# Substitutions in a nanobody designed against a Streptomyces EthD domain-containing protein

The target was an EthD domain-containing protein from Streptomyces.

Target sequence: MSEGDLVGESLYVRFQGTRRSPRGHFPGIFALANGLAREGRLSAEQYRFWRAGNDWYDAHYTNPSHVDPTVYDRDLNPGAVAWFKTSAVRLIERVDGYLELLAAHDVDCERVESTDPGKIIYEDDEQVVVVPWQSDSPRGMVRQPNGPEETPPA

Starting nanobody, numbered sequentially along the chain: QVQLQESGGGLVQAGGSLRLSCAASGSNIGILKMGWYRQAPGKQRELVAHSNSSGNTKYADSVKGRFTISRDNAKNTVYLQMNSLKPEDTAVYYCNANLAFGIDPGDGYWGQGTQVTVSS

Structure prediction before any mutation:
Amino acid sequence: MSEGDLVGESLYVRFQGTRRSPRGHFPGIFALANGLAREGRLSAEQYRFWRAGNDWYDAHYTNPSHVDPTVYDRDLNPGAVAWFKTSAVRLIERVDGYLELLAAHDVDCERVESTDPGKIIYEDDEQVVVVPWQSDSPRGMVRQPNGPEETPPA
Amino acid sequence: QVQLQESGGGLVQAGGSLRLSCAASGSNIGILKMGWYRQAPGKQRELVAHSNSSGNTKYADSVKGRFTISRDNAKNTVYLQMNSLKPEDTAVYYCNANLAFGIDPGDGYWGQGTQVTVSS
Repeated sequence: MSEGDLVGESLYVRFQGTRRSPRGHFPGIFALANGLAREGRLSAEQYRFWRAGNDWYDAHYTNPSHVDPTVYDRDLNPGAVAWFKTSAVRLIERVDGYLELLAAHDVDCERVESTDPGKIIYEDDEQVVVVPWQSDSPRGMVRQPNGPEETPPA
Repeated sequence: QVQLQESGGGLVQAGGSLRLSCAASGSNIGILKMGWYRQAPGKQRELVAHSNSSGNTKYADSVKGRFTISRDNAKNTVYLQMNSLKPEDTAVYYCNANLAFGIDPGDGYWGQGTQVTVSS
């Protein structure tokens, strides 16, 4: 069996901020957007978007904590974070509105891709939760700018 | 950080009622998804009731029609009204709050739990 694999490797994607939290990791896009709401910084239109978007995700994905309540336990699974599988196209596509929301408030958020984001502690058809590898051993991580390439004005 | 404090547990006879409270600090519950879980001795923790901040609720089948989750935003508190209690409802009840969909590492907070014991 070749180490190059018999089938293509899974690719995972996470949208996260560019500044580490006090807990030492980069907060995800939903935590960043929820933070703006908590701070009262959303306009009425932005609040309606944020509320409707969160409700949609609640209805359309499995919350890992509802399956395994220990998945985000800070003692058992320190630094655990979730990544989408790239096959979860509908979940990934709806992130664009959140990226626009964050950009309107000058909050940096990057799309990061990895084939090996950490030790998988939960998995379903659409996502994994991982305990990240130590920073001096990461594999397959690629940071990409969000959105399309810059284009000249028409 | 979000901190959660449960109260209202105790000993009650079958058929009785209790109201559990979960007081939150460190965040407005209006932006939180709130839930109640329970764990009986020797069993895994299980979802009892969940409420998103829009007021949509979900209940375990075993408690539908008997238990009601509700919020008081002015007191920053979520409640579990438990009616028609049965001995099989005996457990430690935990309050849970989430800031995100479980896709972000900072989104889950738990209280210390409150014991509910239902005697026959």

All structures and effects on binding came from computed models of the complex, not from measurements.

## Ile103→Thr and Asp104→Gly

In the binder's CDR3, Ile103 lay against target Phe30, Tyr61, Ala82 and Phe84, while Asp104 formed a salt bridge with target Arg14 and hydrogen-bonded to the Gly28 backbone. With threonine and glycine in their places, the nanobody was predicted to bind more weakly. No reliable pose emerged. Losing the charge pair may have hurt, but the two substitutions could not be separated.

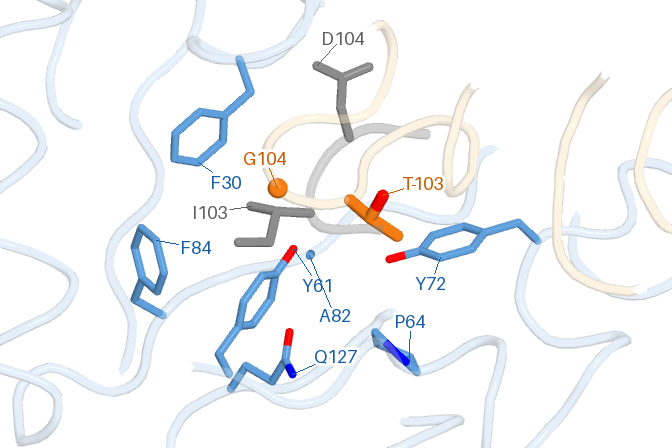
Ile103→Thr and Asp104→Gly, with old side chains gray, new ones orange and target residues, including Phe30, Tyr61 and Phe84, blue. The close-ups each come from a single predicted structure, whose polar contacts are dashed; only those that persist from model to model count as bonds in the text.

## Ser53→Arg

Arginine replaced Ser53, a CDR2 residue that hydrogen-bonded to target Arg51. The model indicated impaired binding. The binder's placement was uncertain, though repulsion between neighbouring arginines would be a natural explanation.

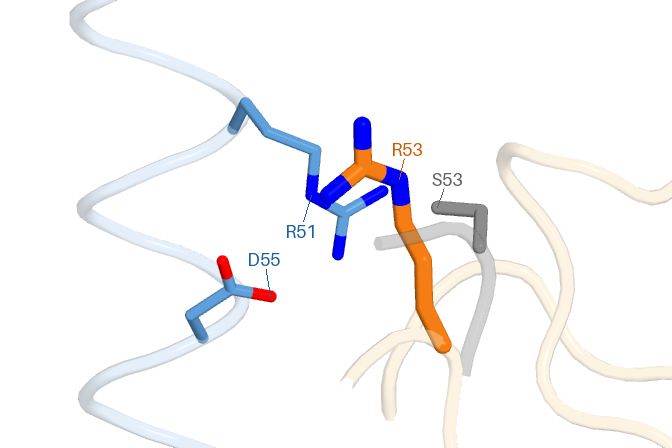
Ser53→Arg beside target Arg51 and Asp55.

## Leu99→Ile and Asp104→Ser

This design put isoleucine at CDR3 Leu99, whose backbone hydrogen-bonded to target Asn34, and serine at Asp104, the partner of target Arg14. The computed effect was unfavorable. There was no trustworthy pose, but serine is neutral and could not have preserved the salt bridge.

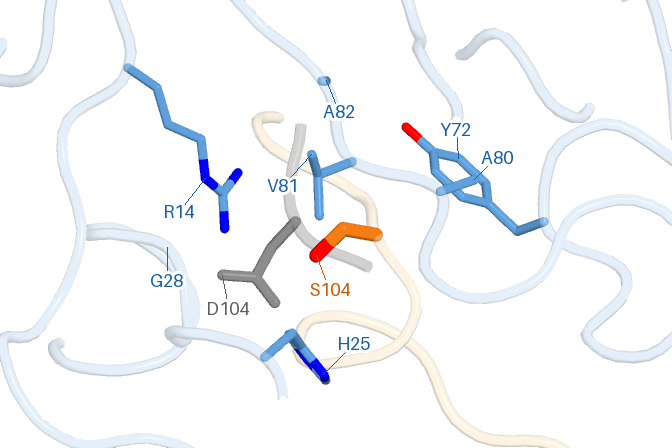
Asp104→Ser with target Arg14, His25 and Gly28.

## Ser27→Pro and Asp104→Leu

CDR1 Ser27, which only grazed target Arg38, became proline, and the salt-bridging Asp104 became leucine. The prediction pointed to a loss of affinity. The geometry was unresolved; leucine would offer target Arg14 no polar partner, and proline might also have disturbed CDR1.

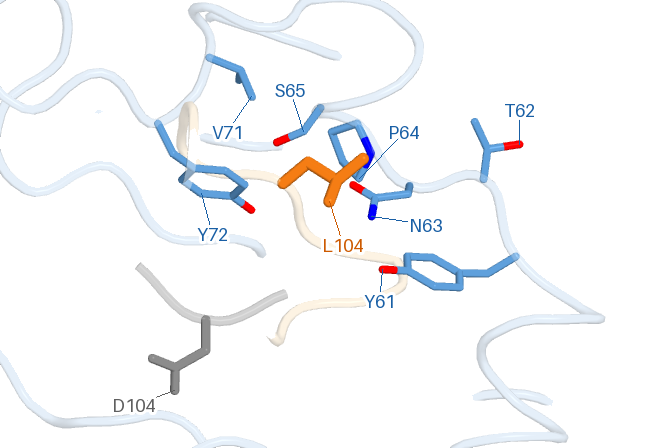
Asp104→Leu laid onto the earlier design's pose, with target Tyr61, Asn63 and Tyr72.

## Asp104→Asn and Asp107→Phe

Two CDR3 acids were replaced: Asp104, paired with target Arg14, by asparagine, and Asp107, which had no persistent contact, by phenylalanine. Predicted binding was weaker, and the starting sequence remained the working design. No pose was dependable. Asparagine keeps roughly the shape of aspartate, which hinted that charge mattered, although the phenylalanine could also have been responsible.

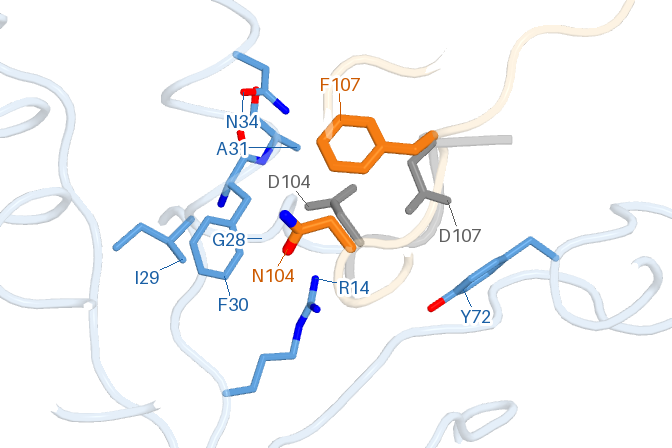
Asp104→Asn and Asp107→Phe with target Arg14, Gly28 and Asn34.

## Ile31→Val and Tyr109→Lys

CDR1 Ile31, resting on target Arg38 and Trp50, was shortened to valine, and CDR3 Tyr109, which brushed target Arg23, became lysine. The model returned essentially unaltered binding, and neither substitution was kept. The new contacts could not be assigned, but neither original side chain appeared essential.

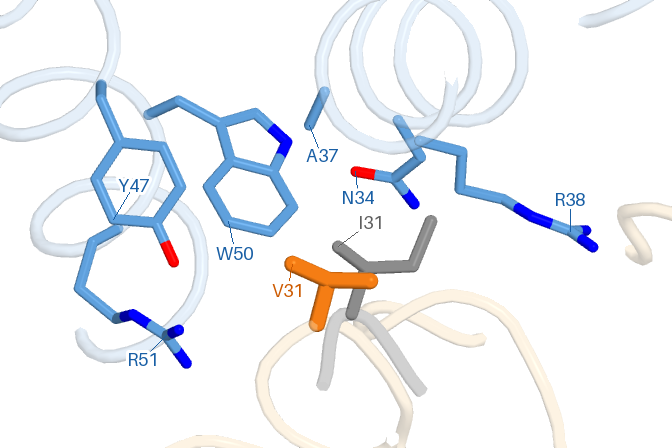
Ile31→Val near target Arg38 and Trp50.

## Phe101→Pro and Ile103→Thr

In CDR3, Phe101 spanned target Phe30, Asn54, Tyr57, Asp58 and Tyr61, while Ile103 touched target Phe30, Tyr61, Ala82 and Phe84. Changing them to proline and threonine had a favorable predicted effect, and this became the working design.

The pose shifted. Pro101 retained the three aromatic contacts, and Thr103 lay against target Phe30 and Ala82, its backbone hydrogen-bonding to Arg14 and to the Ala82 backbone. Binder His50 left target His66, and binder Leu99 lost its bond to Asn34. A less bulky, stiffer loop may have allowed the main chains to pair, though neither substitution could be credited alone.

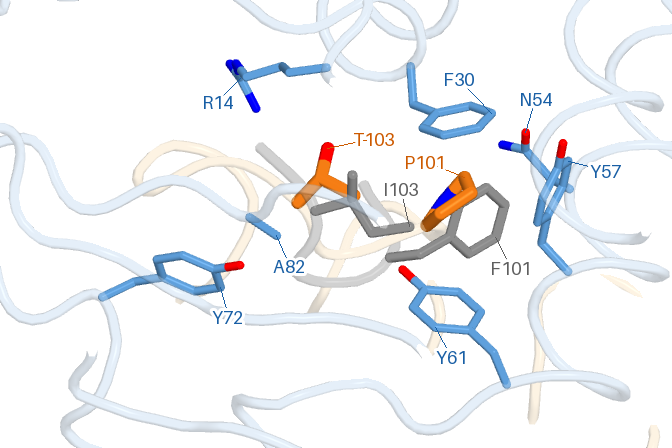
Phe101→Pro and Ile103→Thr among target Arg14, Phe30, Tyr57, Tyr61 and Ala82.

## Ser53→Ala and Pro105→Met

Alanine replaced binder Ser53, hydrogen-bonded to target Arg51, and methionine replaced CDR3 Pro105, which sat against target Tyr72 and Ala80. The calculation signalled reduced affinity. Ala53 scarcely reached Arg51 and Met105 found no lasting partner. These losses probably outweighed contacts regained elsewhere, such as binder His50 with target His66.

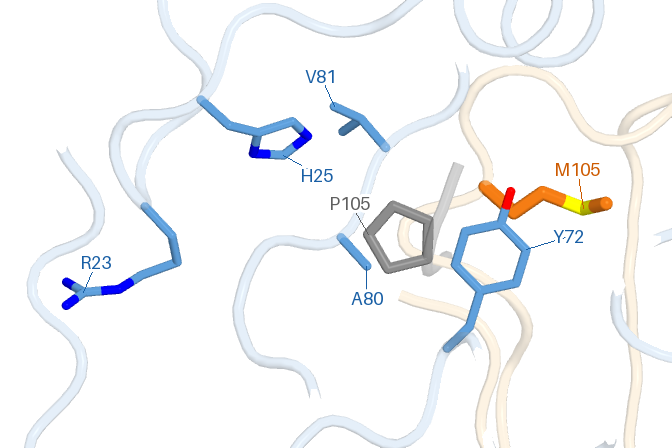
Pro105→Met with target Arg23, His25, Tyr72 and Ala80.

## Ile31→Leu and Asp107→Gly

Binder Ile31 leaned on target Arg38, and binder Asp107 just reached target Asn34. Following their replacement by leucine and glycine, predicted binding was much weaker. No reliable pose resulted, and such modest original contacts did not explain so large a drop.

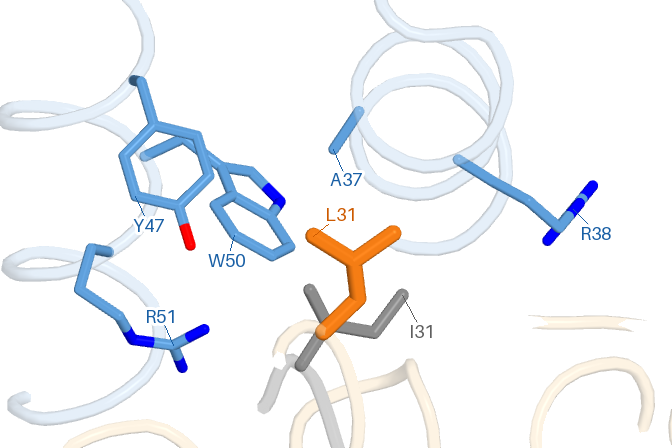
Ile31→Leu near target Arg38, Tyr47 and Trp50.

## Pro101→Met and Pro105→Leu

Methionine replaced binder Pro101, seated on target Phe30, Tyr57 and Tyr61, and leucine replaced Pro105, next to target Tyr72 and Ala80. Modelled binding was severely impaired. The complex was poorly defined, and removing both rings may have left CDR3 too flexible to hold its shape.

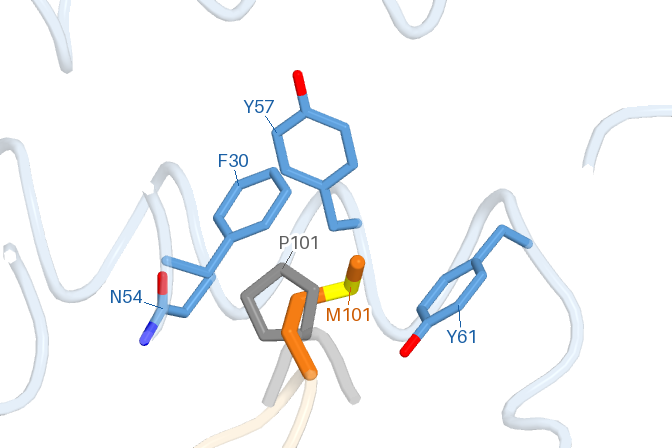
Pro101→Met against target Phe30, Tyr57 and Tyr61.

## Thr103→Glu and Asp104→Gln

Binder Thr103 paired with the target's Ala82 backbone and touched Phe30, while binder Asp104 engaged target Arg14, Gly28 and Ala31. Substituting glutamate and glutamine was computed to be strongly unfavorable. Without a secure pose the cause was uncertain, but moving the acid back one position could have both broken the salt bridge and pushed a charge against a nonpolar surface.

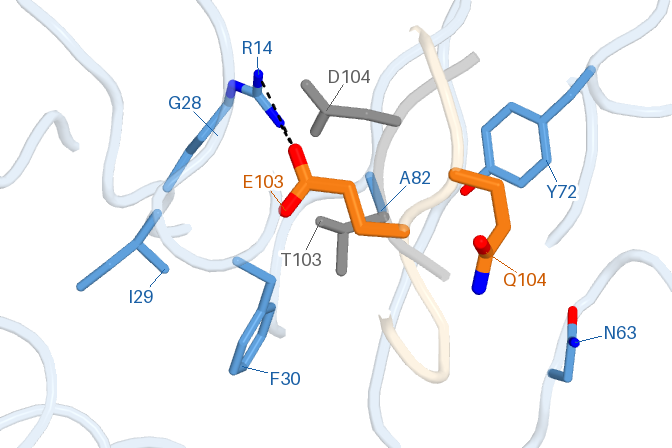
Thr103→Glu and Asp104→Gln with target Arg14, Gly28, Phe30 and Ala82.

## Leu99→Asp and Asp104→Leu

This design swapped two CDR3 side chains, those of Leu99, against target Asn34, and Asp104, paired with target Arg14. The prediction pointed to a large loss of affinity and gave no settled pose. Net charge was unchanged, suggesting that the acid's location mattered more than the loop's total charge.

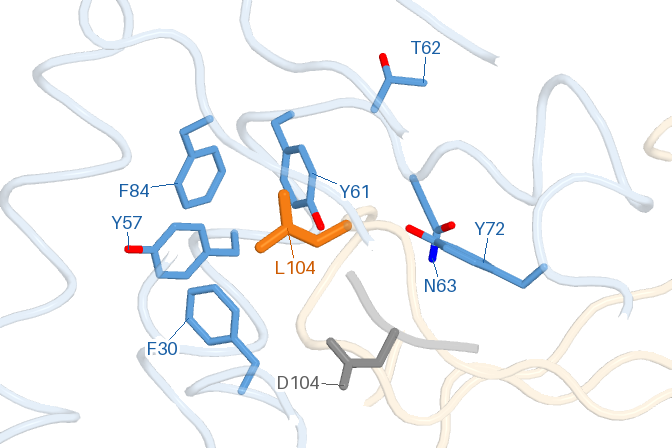
Asp104→Leu overlaid on the earlier design's pose, with target Phe30, Tyr61 and Tyr72.

## Ile31→Phe and Pro101→Tyr

Aromatic residues replaced binder Ile31, on target Arg38, and binder Pro101, on target Phe30, Tyr57 and Tyr61. With phenylalanine and tyrosine there, the nanobody was expected to bind far more weakly. It could not be placed reliably. Tyrosine restored bulk much like that of the original Phe101 and may have undone the loop's new fit, though Phe31 could have contributed.

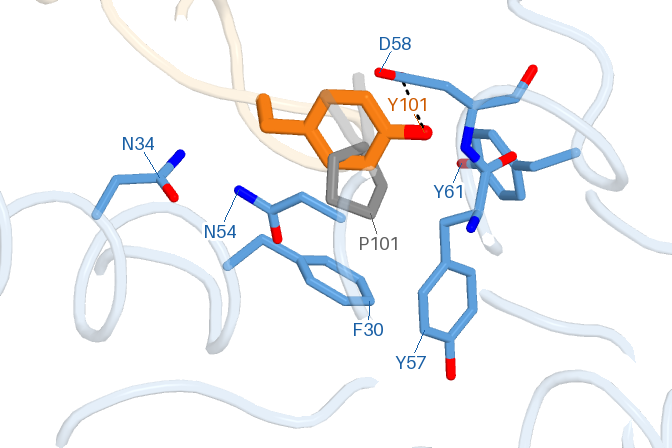
Pro101→Tyr among target Phe30, Tyr57, Asp58 and Tyr61.

## Gly102→Pro and Gly106→Asp

In CDR3, Gly102, whose backbone hydrogen-bonded to target Tyr72, became proline, and Gly106, with no consistent contact, became aspartate. The model showed about the same binding, so the working design stood. Pro102 kept the hydrogen bond and reached target Asn63, and Asp106 formed a salt bridge with target Arg23. Binder Pro105 traded target Tyr72 for Gly79. The cost of stripping water from the new charge may have offset the added contacts.

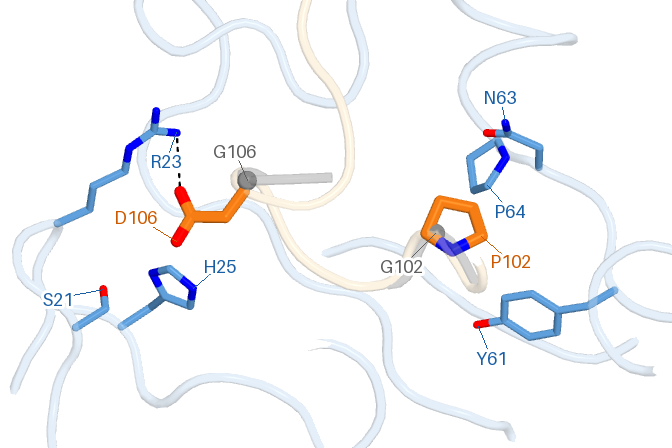
Gly102→Pro and Gly106→Asp with target Arg23, Tyr61 and Asn63.

## Asn98→Ile and Pro105→Leu

CDR3 Asn98, in marginal contact with target Asn63 and His66, became isoleucine, and Pro105, against target Tyr72 and Ala80, became leucine. The predicted effect was strongly unfavorable, with no dependable pose. Every design lacking Pro105 had fared worse, suggesting that its ring supported the loop, although each carried a second substitution.

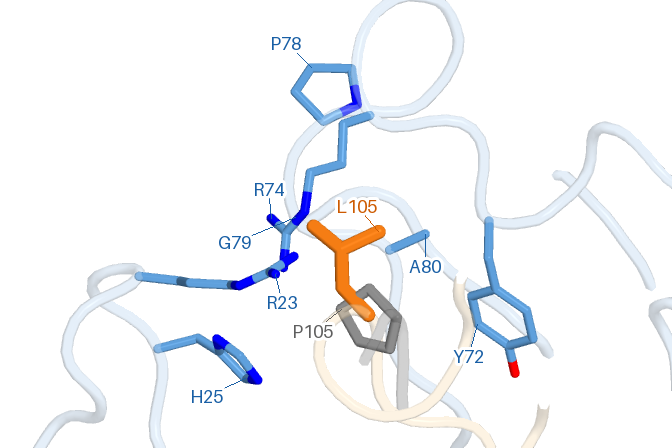
Pro105→Leu near target His25, Tyr72 and Ala80.

## Ser53→Glu and Gly102→Val

Glutamate replaced binder Ser53, hydrogen-bonded to target Arg51, and valine replaced binder Gly102, whose backbone bonded to target Tyr72. The calculation signalled a gain in affinity, and both substitutions entered the working design.

Glu53 formed a salt bridge with Arg51, despite lying near the like charge of target Asp58. That suited the earlier pattern, in which designs with arginine or alanine there lost ground. Val102 kept the backbone bond and added contacts with target Tyr61 and Asn63. The pose shifted, bringing binder Tyr37 onto target Pro69 and binder Leu47 and His50 onto target His66, while binder Pro101 left target Tyr57. Charge pairing, added nonpolar contact or both could account for the gain.

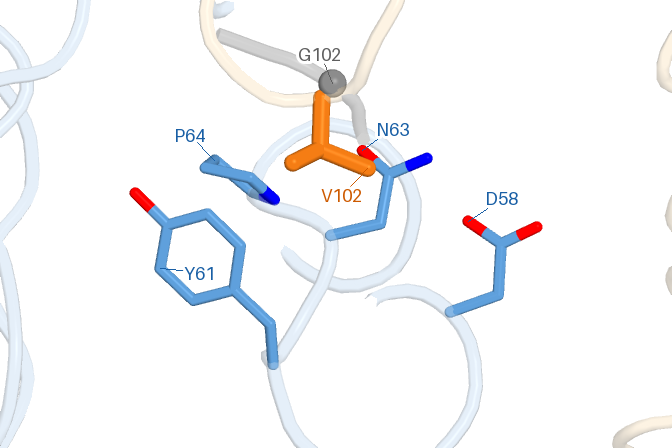
Gly102→Val beside target Tyr61 and Asn63.

## Asn56→Asp and Val102→Leu

CDR2 Asn56 skimmed target Asp55, and binder Val102 contacted target Tyr61, Asn63 and Tyr72. After their change to aspartate and leucine, predicted binding weakened. Asp56 held no stable contact, and the Leu102 side chain lay on Asn63 and Tyr72 without Tyr61. Binder Asn52 lost its hydrogen bonds to target Asp55 and Asp58, and binder Lys33 switched its salt bridge from Asp58 to Asp55. An extra acid may have unsettled this acidic patch, or leucine may have fitted less well.

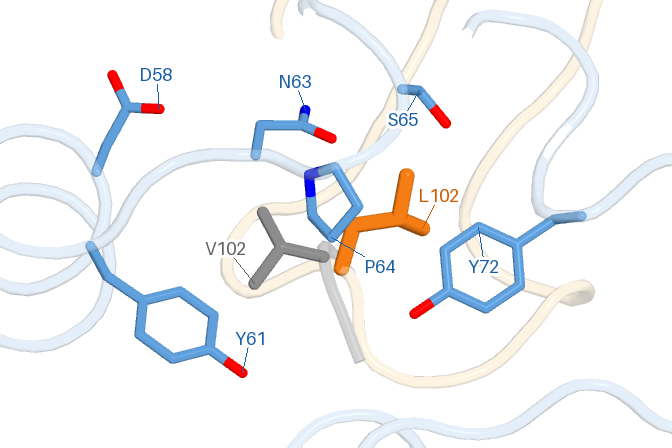
Val102→Leu with target Tyr61, Asn63 and Tyr72.

## Ile31→Leu

Binder Ile31, by now without any steady hold on the target, was changed to leucine on its own. The model indicated improved binding, and this became the working design.

Leu31 made no steady contact either. Instead, binder Val102 gained target Phe30 and Tyr57 while giving up Asn63 and its bond to Tyr72, and binder Thr103 reached target Phe84. A salt bridge between binder Asp107 and target Arg74 was lost. The benefit was presumably indirect, by a route the contacts did not reveal. The same substitution had fared badly alongside Asp107→Gly, so that partner or the earlier background probably made the difference.

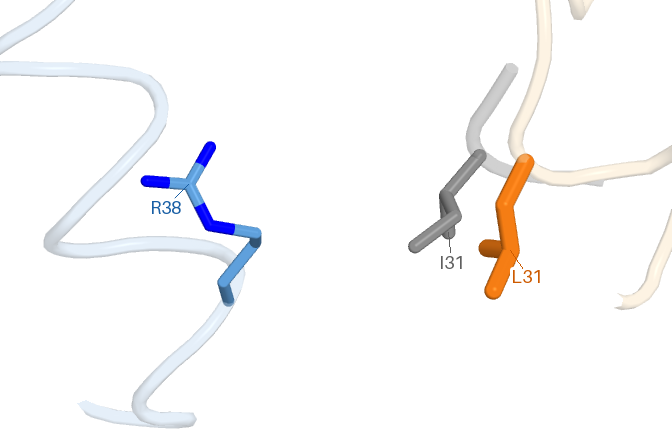
Ile31→Leu with target Arg38.

## Ile31→Leu, Ser53→Glu, Phe101→Pro, Gly102→Val and Ile103→Thr together

The best design overall carried these five substitutions. It was predicted to bind far better than the starting nanobody, with a confidently modelled interface.

Final sequence: QVQLQESGGGLVQAGGSLRLSCAASGSNIGLLKMGWYRQAPGKQRELVAHSNESGNTKYADSVKGRFTISRDNAKNTVYLQMNSLKPEDTAVYYCNANLAPVTDPGDGYWGQGTQVTVSS

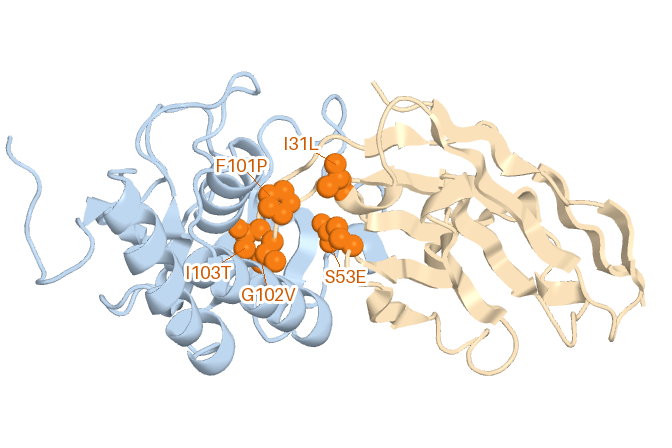
The whole final complex, with the target pale blue, the binder pale orange and side chains that differ from the start as orange spheres.

The predictions favored an interface centred on binder positions 101 to 105. Compact Pro101 and Val102 suited the target's aromatic patch of Phe30, Tyr57 and Tyr61, and a small Thr103 paired backbones with target Ala82. They favored aspartate at 104, facing target Arg14, and proline at 105, against target Arg23, His25 and Tyr72. In CDR2 they favored an acid at 53 for target Arg51, with binder Lys33, Asn52 and Ser54 supplying basic or polar partners for target Asp55 and Asp58. Framework Tyr37 and Leu47 covered target Pro69 and His66, and leucine was preferred at binder position 31 in the final background.

The predictions disfavored designs that removed Asp104 or Pro105, restored bulk at 101, or placed arginine at 53 or an acid at 56, 99 or 103. Most of these preferences came from paired substitutions, so they apply more firmly to the combinations than to any single residue.